# Exploring a nanobody interface with a Rad60/SUMO-like protein

The target is a Rad60/SUMO-like domain-containing protein from Pseudovibrio.

Target sequence: MLHFENYDKLYDPSMLSVIRDGIVIFSDSTSLSSWLSKKWNISSSKKQQYNDGSVDDEIKMESIKKPNVRMNIMYRSNRTISFSRPPTTIEAAYMFCDQLRKDFPELNGKLIFVNEYGEIVRFPFDCSDDELCRRIGLDGEFHDHDLMQEMGLE

Starting nanobody, numbered sequentially: QVQLVESGGGLVQAGGSLRLSCAASGFNFNGGFMHWYRQAPGKEREWVAAIFVGLGLDHYADSVKGRFTISRDNAKNTVYLQMNSLKPEDTAVYYCNVKRYDRDRGNVDYWGQGTQVTVSS

Predicted structure:
């Protein structure tokens, strides 16, 4: 059984992004929303247009199983899913990532997390629940220096 | 030595636009997670926008989504905040910040000195 309070105080990024350029997980916001609706009540879904022509889909939701667990995401098609904290807790992020790894096992090892300090970790789907929570919290133990160097980031 | 120098602040009418610049030096720019914060008189400093320079990942506070755009110019080691549709409540000192993970020091923040933005009604 997970005790999410064990991860909150050590892992406090204001925002968290799941990145993989060139991998199409969801063809559009409708397919993402349909998939989310399996576990989440969507309270708001709207397009956010920016001056540079980019578009995010902003989706706000509550867990069906635990309605006090809320998640806000910004989806940039074929690129990123970004979590807003607040209200997205580490529990909400875990529930999303657990849903993703169970429904899309073919994505194992193909996604990365990035936090507001530029820490990056790979997202393996075949890890324990504790390891997943620590990777979502971006514990420095999992920071991927080889990936950073490959990408010209250090 | 990390240095962040903001510029581009000024007085503008509501509905107008300004572009802020933050010139950065003293670190690998591509590895920087650059942020804008703002602080209005009598209020706590609040986060506005961020960009992870090397990956082009941009994020925005709810209060500015759609009106503000953050960008970078790698050749100039400079981050920009394009502020459109400005409102009087956008009046604040705007601070550039870089957050870096350092293997030896952990999570480290660096701050510029700020630039004043005043939006008249």
């Amino acid at each position: 059984m997970l005790h999410f309070e064990n991860y909150d105080k050590l892992y406090d990024p204001s925002m968290l992004s799941v990145i993989r350029d060139g991998i199409v997980i969801f063809s559009d916001s409708t397919s993402l929303s349909s998939w989310l609706s399996k576990k989440w009540n969507i309270s708001s879904s709207k397009k956010q247009q920016y001056n540079d022509g980019s578009v995010d889909d902003e989706i706000k939701m509550e867990s069906i199983k635990k309605p006090n667990v809320r998640m806000n995401i910004m989806y940039r098609s074929n690129r990123t899913i970004s979590f807003s904290r607040p209200p997205t807790t580490i529990e909400a992020a875990y529930m999303f990532c657990d849903q993703l790894r169970k429904d899309f096992p073919e994505l194992n090892g193909k996604l990365i997390f990035v936090n507001e300090y530029g820490e990056i970790v790979r997202f393996p789907f075949d890890c324990s629940d504790d390891e997943l929570c620590r990777r979502i919290g971006l514990d420095g133990e999992f920071h991927d220096h080889d990936l950073m160097q490959e990408m010209g980031l250090e | 030595q990390v240095q962040l120098v903001e510029s581009g602040g000024g007085l503008v009418q509501a509905g107008g636009s300004l572009r802020l610049s933050c010139a950065a030096s003293g670190f690998n720019f591509n590895g920087g997670f650059m942020h804008w914060y703002r602080q209005a008189p009598g209020k706590e400093r609040e986060w506005v926008a961020a960009i992870f320079v090397g990956l082009g990942l941009d994020h925005y506070a709810d209060s500015v989504k759609g009106r503000f755009t953050i960008s970078r110019d790698n050749a100039k080691n400079t981050v920009y905040l394009q502020m459109n549709s400005l409102k009087p409540e956008d009046t604040a000192v705007y601070y550039c910040n870089v957050k870096r993970y350092d293997r030896d020091r952990g999570n480290v923040d660096y701050w510029g000195q700020g630039t004043q933005v005043t939006v008249s009604s």

None of these binders was made or tested; their structures and binding effects are all predictions.

## Design 1

Problem: Binder G31 grazes target L153, F33 touches N115 and E116, F52 covers V114, G118 and L153, and Y101 shares a backbone hydrogen bond with Y117. What does G31->T + F33->Y + F52->W + Y101->F do?

Solution: The design is predicted to bind far more weakly. T31 reaches target M148 and Y33 adds P13 and M15, but W52 trades L153 for I120 and F101 loses the backbone bond. Other CDR3 packing disappears too, suggesting a poorer overall fit.

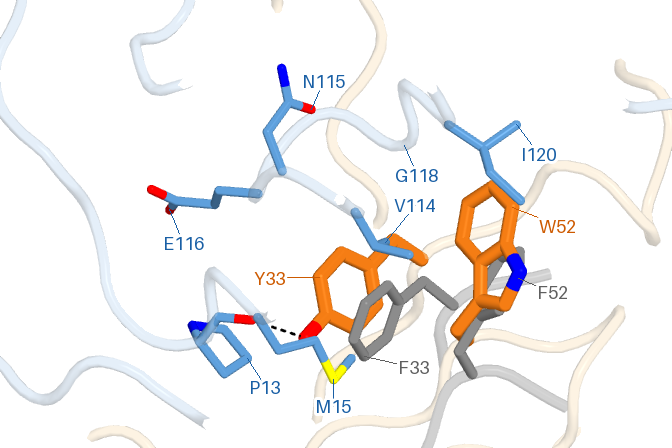
F33->Y + F52->W (old side chains gray, new orange) beside target M15, V114 and I120 (blue). Here and below, any dashes link polar atoms that lie close in one sampled model; the text goes by what most predictions agree on, which may be fewer bonds.

## Design 2

Problem: In CDR2, binder F52 lies against target V114, G118 and L153, while L57 skims S17 and T80. How does F52->N + L57->N fare?

Solution: It is computed to be highly unfavorable, with no reliable binding geometry. Small polar amides probably replace nonpolar packing poorly here.

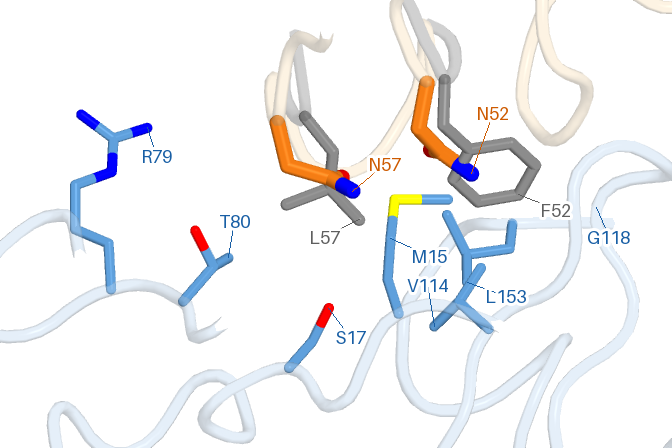
F52->N + L57->N near target S17, T80, V114 and L153.

## Design 3

Problem: Binder F33 touches target N115 and E116, G56 and H59 graze R79 and S82 respectively, and D109 hydrogen-bonds to Y117. What follows from F33->Y + G56->R + H59->D + D109->N?

Solution: These edits are expected to reduce affinity sharply. R56 gains a backbone hydrogen bond to target R79 as binder L55 loses its own, and N109 hardly reaches target Y117. Lost framework packing may add to the cost.

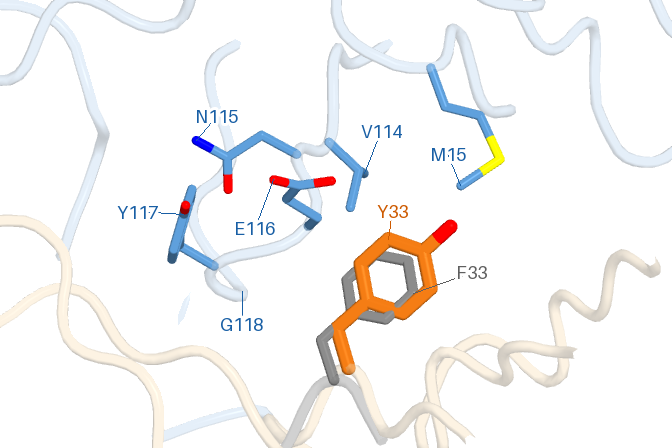
F33->Y beside target M15, N115 and E116.

## Design 4

Problem: Binder D58 forms a salt bridge with target R76, and Y101 contacts Y117, E119 and H143. What about D58->W + Y101->L?

Solution: The pair is predicted to be roughly neutral and is not kept. W58 lies against target Y50, S54 and R76 and makes a backbone hydrogen bond to R76, perhaps offsetting the lost bridge. L101 retains target E119 and H143 but loses the Y117 bond.

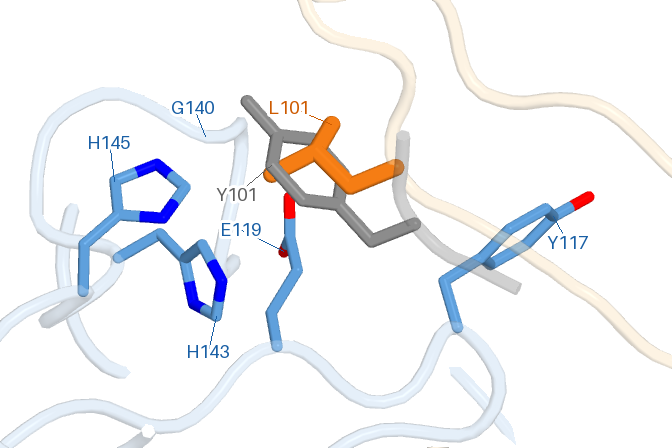
Y101->L beside target Y117, E119 and H143.

## Design 5

Problem: In CDR1, binder N30 brushes target G152 and L153, and F33 rests on N115 and E116. How does N30->I + F33->M compare?

Solution: It is predicted to bind more tightly and becomes the working design. I30 settles against target L153, M33 touches M15 and E116, and binder N28 hydrogen-bonds to the L153 backbone. The added nonpolar packing plausibly outweighs some lost CDR3 contacts.

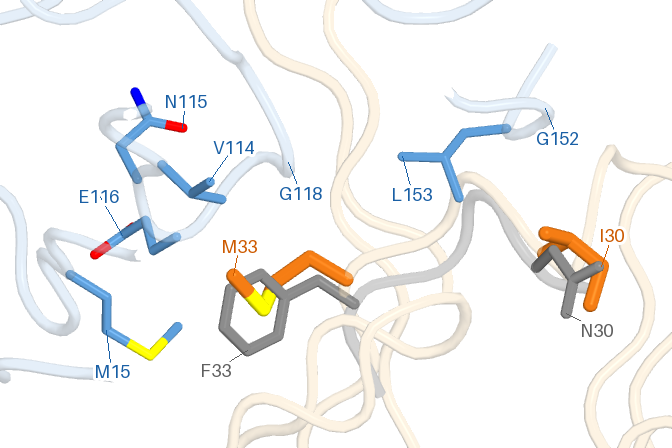
N30->I + F33->M near target M15, E116 and L153.

## Design 6

Problem: Binder I30 now touches target L153, M33 and L57 share M15, and D109 grazes Y117. What happens with I30->R + M33->F + L57->I + D109->A?

Solution: The combination is predicted to be strongly deleterious. R30 hydrogen-bonds to the target G152 backbone and F33 packs more broadly, but binder K65 loses its salt bridge to target E58. These mixed changes do not readily explain so large a decline.

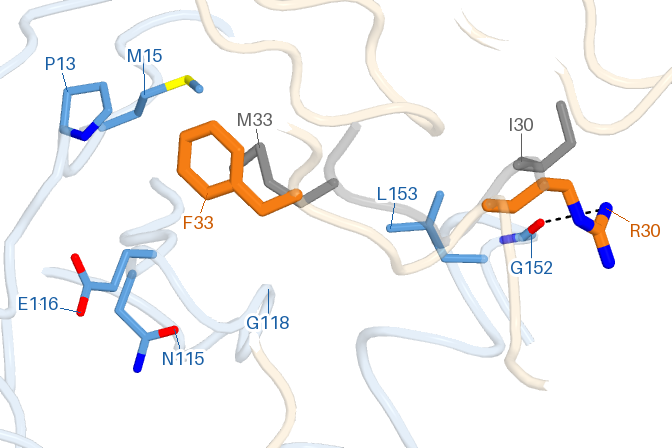
I30->R + M33->F near target M15, E116, G152 and L153.

## Design 7

Problem: Binder F52 covers the target's V114 patch, L57 touches M15 and S17, Y101 meets E119 and G140, and R103 lacks a stable partner. Where does F52->T + L57->S + Y101->I + R103->K lead?

Solution: Much weaker binding is predicted, and the complex cannot be modelled with confidence. Shrinking both hydrophobic CDR2 residues is a likely cause.

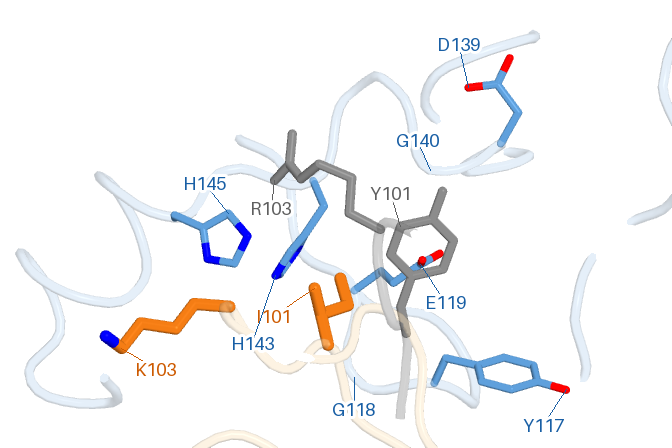
Y101->I + R103->K, overlaid on the working design's pose, near target E119, G140 and H145.

## Design 8

Problem: Binder G31 and G54 skim target L153, L57 touches M15 and S17, and K99 lies along E116 and Y117. What does G31->A + G54->A + L57->M + K99->R change?

Solution: A large reduction in affinity is expected, although R99 forms a salt bridge with target E116. Both alanines reach target L153 while binder F52 and L55 lose it, so the new methyl groups may displace better packing.

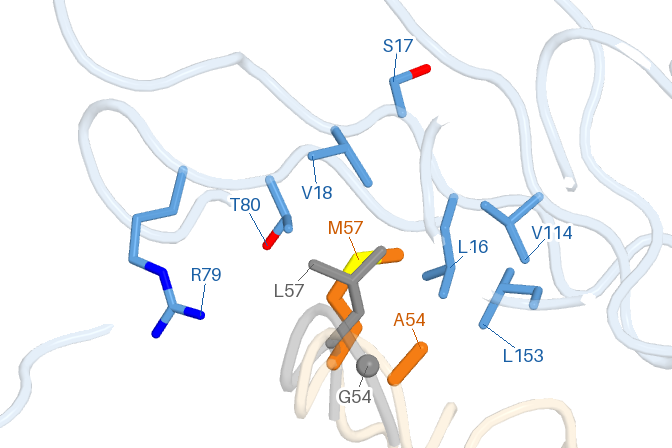
G54->A + L57->M near target S17, T80 and L153.

## Design 9

Problem: Binder L55 touches target M151 and L153 and makes a backbone hydrogen bond to R79, while D58 pairs with R76. What is the effect of L55->A + D58->A?

Solution: This pair is computed to be very unfavorable. A55 only grazes target R79, and A58 only R76. Alanine apparently offers too little to replace the packing and charge pairing.

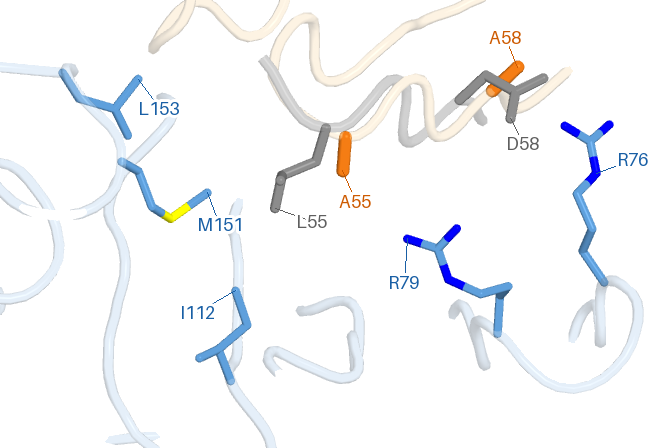
L55->A + D58->A near target R76, R79, M151 and L153.

## Design 10

Problem: Binder A50 touches target P13, F52 the V114 patch, and K99 both E116 and Y117; R103 has no lasting contact. How does A50->Y + F52->K + K99->N + R103->Y turn out?

Solution: It is predicted to be severely deleterious, and no dependable pose emerges. Placing lysine's charge on a nonpolar patch may contribute.

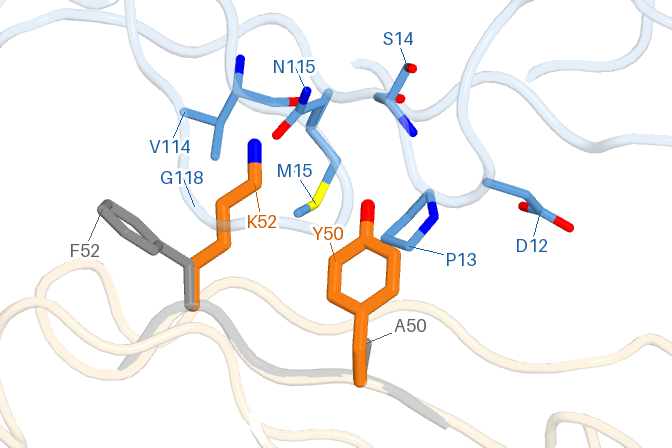
A50->Y + F52->K, overlaid on the working design's pose, near target P13, V114 and G118.

## Design 11

Problem: Binder H59 rests on target P13 and S82, and Y101 on E119 and G140. What comes of H59->N + Y101->N?

Solution: Affinity is expected to stay about the same, so the working design stands. N59 hydrogen-bonds to the target F83 backbone, and N101 to E119. These bonds may merely repay the cost of displacing water.

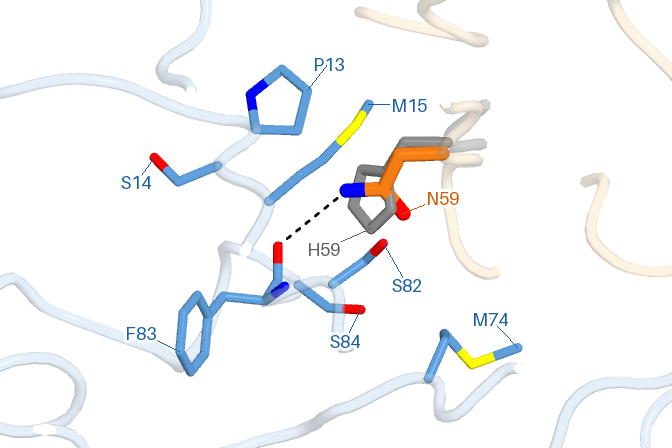
H59->N beside target P13, S82 and F83.

## Design 12

Problem: Binder M33 and K99 both touch target E116, F52 covers the V114 patch, and Y101 meets E119. What does M33->F + F52->V + K99->W + Y101->R yield?

Solution: The design is predicted to bind much more weakly, with its placement on the target uncertain. Losing the F52 ring is a plausible cause, though the edits cannot be judged separately.

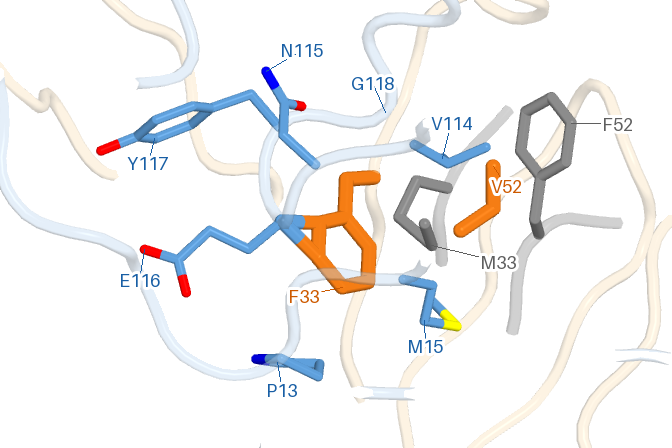
M33->F + F52->V near target M15, V114, E116 and G118.

## Design 13

Problem: Binder G31 grazes target M148 and L153, and F52 spans V114, G118 and L153. Binder N107 touches target Y117, which R100 only brushes. What about G31->L + F52->H + R100->N + N107->F?

Solution: The set is computed to be strongly unfavorable. L31 and F107 add packing, but H52 keeps only target G118. Its smaller, more polar ring probably suits this patch poorly.

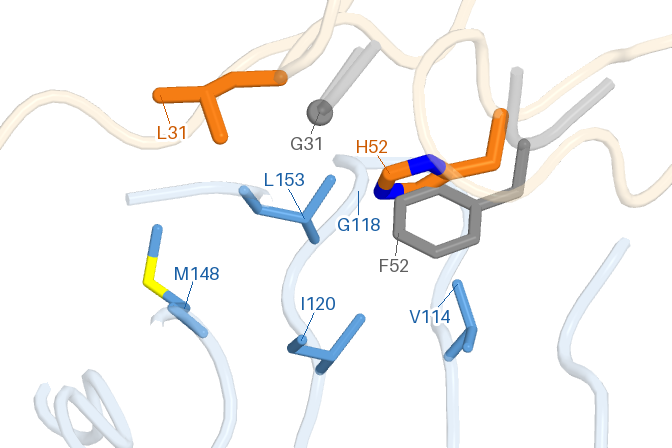
G31->L + F52->H near target V114, G118, M148 and L153.

## Design 14

Problem: Binder H35 hydrogen-bonds to the target E116 backbone, Y101 touches E119 and G140, D109 skims Y117, and R103 lacks a steady partner. How does H35->R + Y101->F + R103->Y + D109->V perform?

Solution: These edits are expected to reduce affinity greatly. R35 adds a salt bridge to target D12, but none of the edited CDR3 residues holds a contact. This, with lost framework contacts, may outweigh the gain.

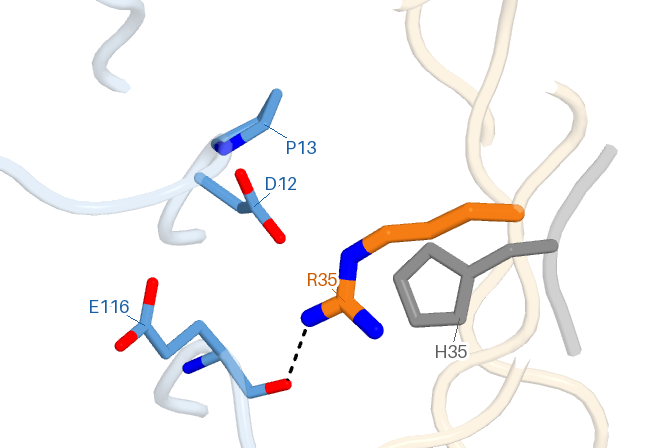
H35->R beside target D12, P13 and E116.

## Design 15

Problem: Binder Y101 touches target E119 and G140. Binder N107 rests on target Y117, which R100 and V108 graze. What results from R100->F + Y101->R + N107->K + V108->L?

Solution: The combination is predicted to be beneficial and joins the working design. R101 and K107 both form salt bridges with target E119, while binder R103 pairs with target E154 and regains H145. F100 and L108 remain peripheral, so charge matching is the likelier explanation.

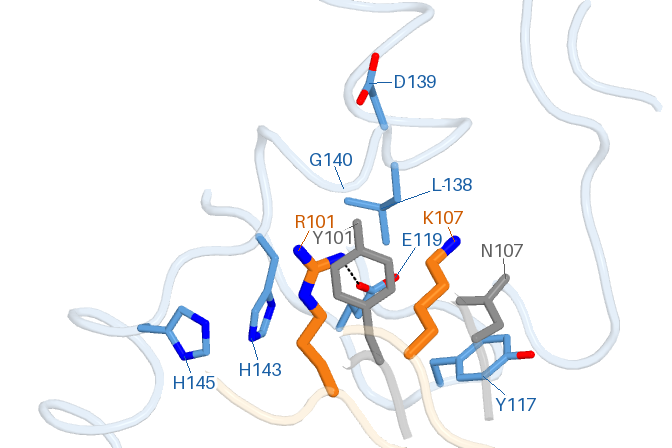
Y101->R + N107->K near target Y117, E119 and H143.

## Design 16

Problem: Binder D58 pairs with target R76, and R103 with E154 while touching H145. What does D58->F + R103->Q do?

Solution: Far weaker binding is predicted. F58 lies against target R76, but both salt bridges vanish and Q103 finds no stable partner. Since an aromatic at 58 is tolerated in design 4, losing R103 may matter more, though neither edit is tried alone.

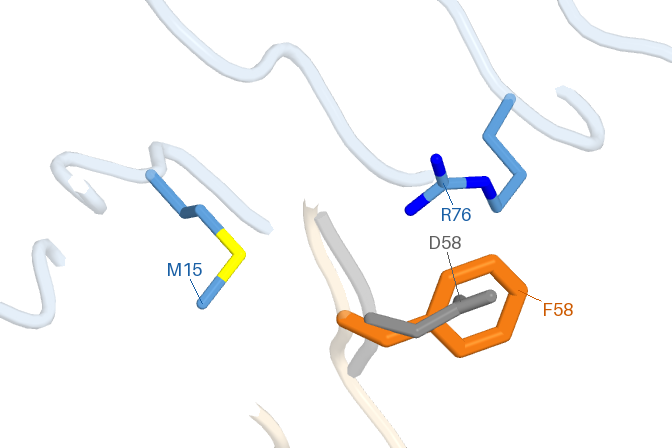
D58->F beside target M15 and R76.

## What the target favors

Design 15 is the best overall, carrying N30->I + F33->M + R100->F + Y101->R + N107->K + V108->L. It is predicted to bind far more tightly than the start, through a confidently modelled interface.

Final sequence: QVQLVESGGGLVQAGGSLRLSCAASGFNFIGGMMHWYRQAPGKEREWVAAIFVGLGLDHYADSVKGRFTISRDNAKNTVYLQMNSLKPEDTAVYYCNVKFRDRDRGKLDYWGQGTQVTVSS

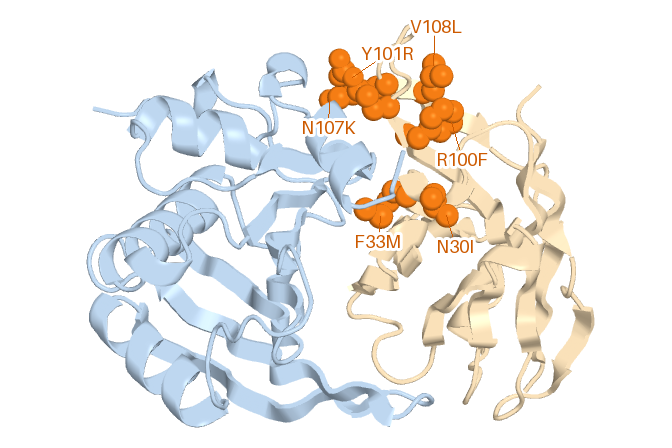
The final complex, with the target pale blue, the binder pale orange and the edited side chains as orange spheres.

The predictions favor a nonpolar center: binder F52 on target V114, G118, I120 and L153, supported by I30 and L55 at L153, L57 at M15, and flexible M33 near E116. Around it they favor complementary charges, with binder R101 and K107 facing target E119, R103 facing E154, and framework K65 facing E58. Target R76 accepts aspartate at binder position 58 or, in one combination, tryptophan.

They disfavor replacing F52, trimming L55 and D58 together, or enlarging G31, although all of this evidence comes from combined edits. New contacts tend not to improve predicted binding when they disturb the central packing.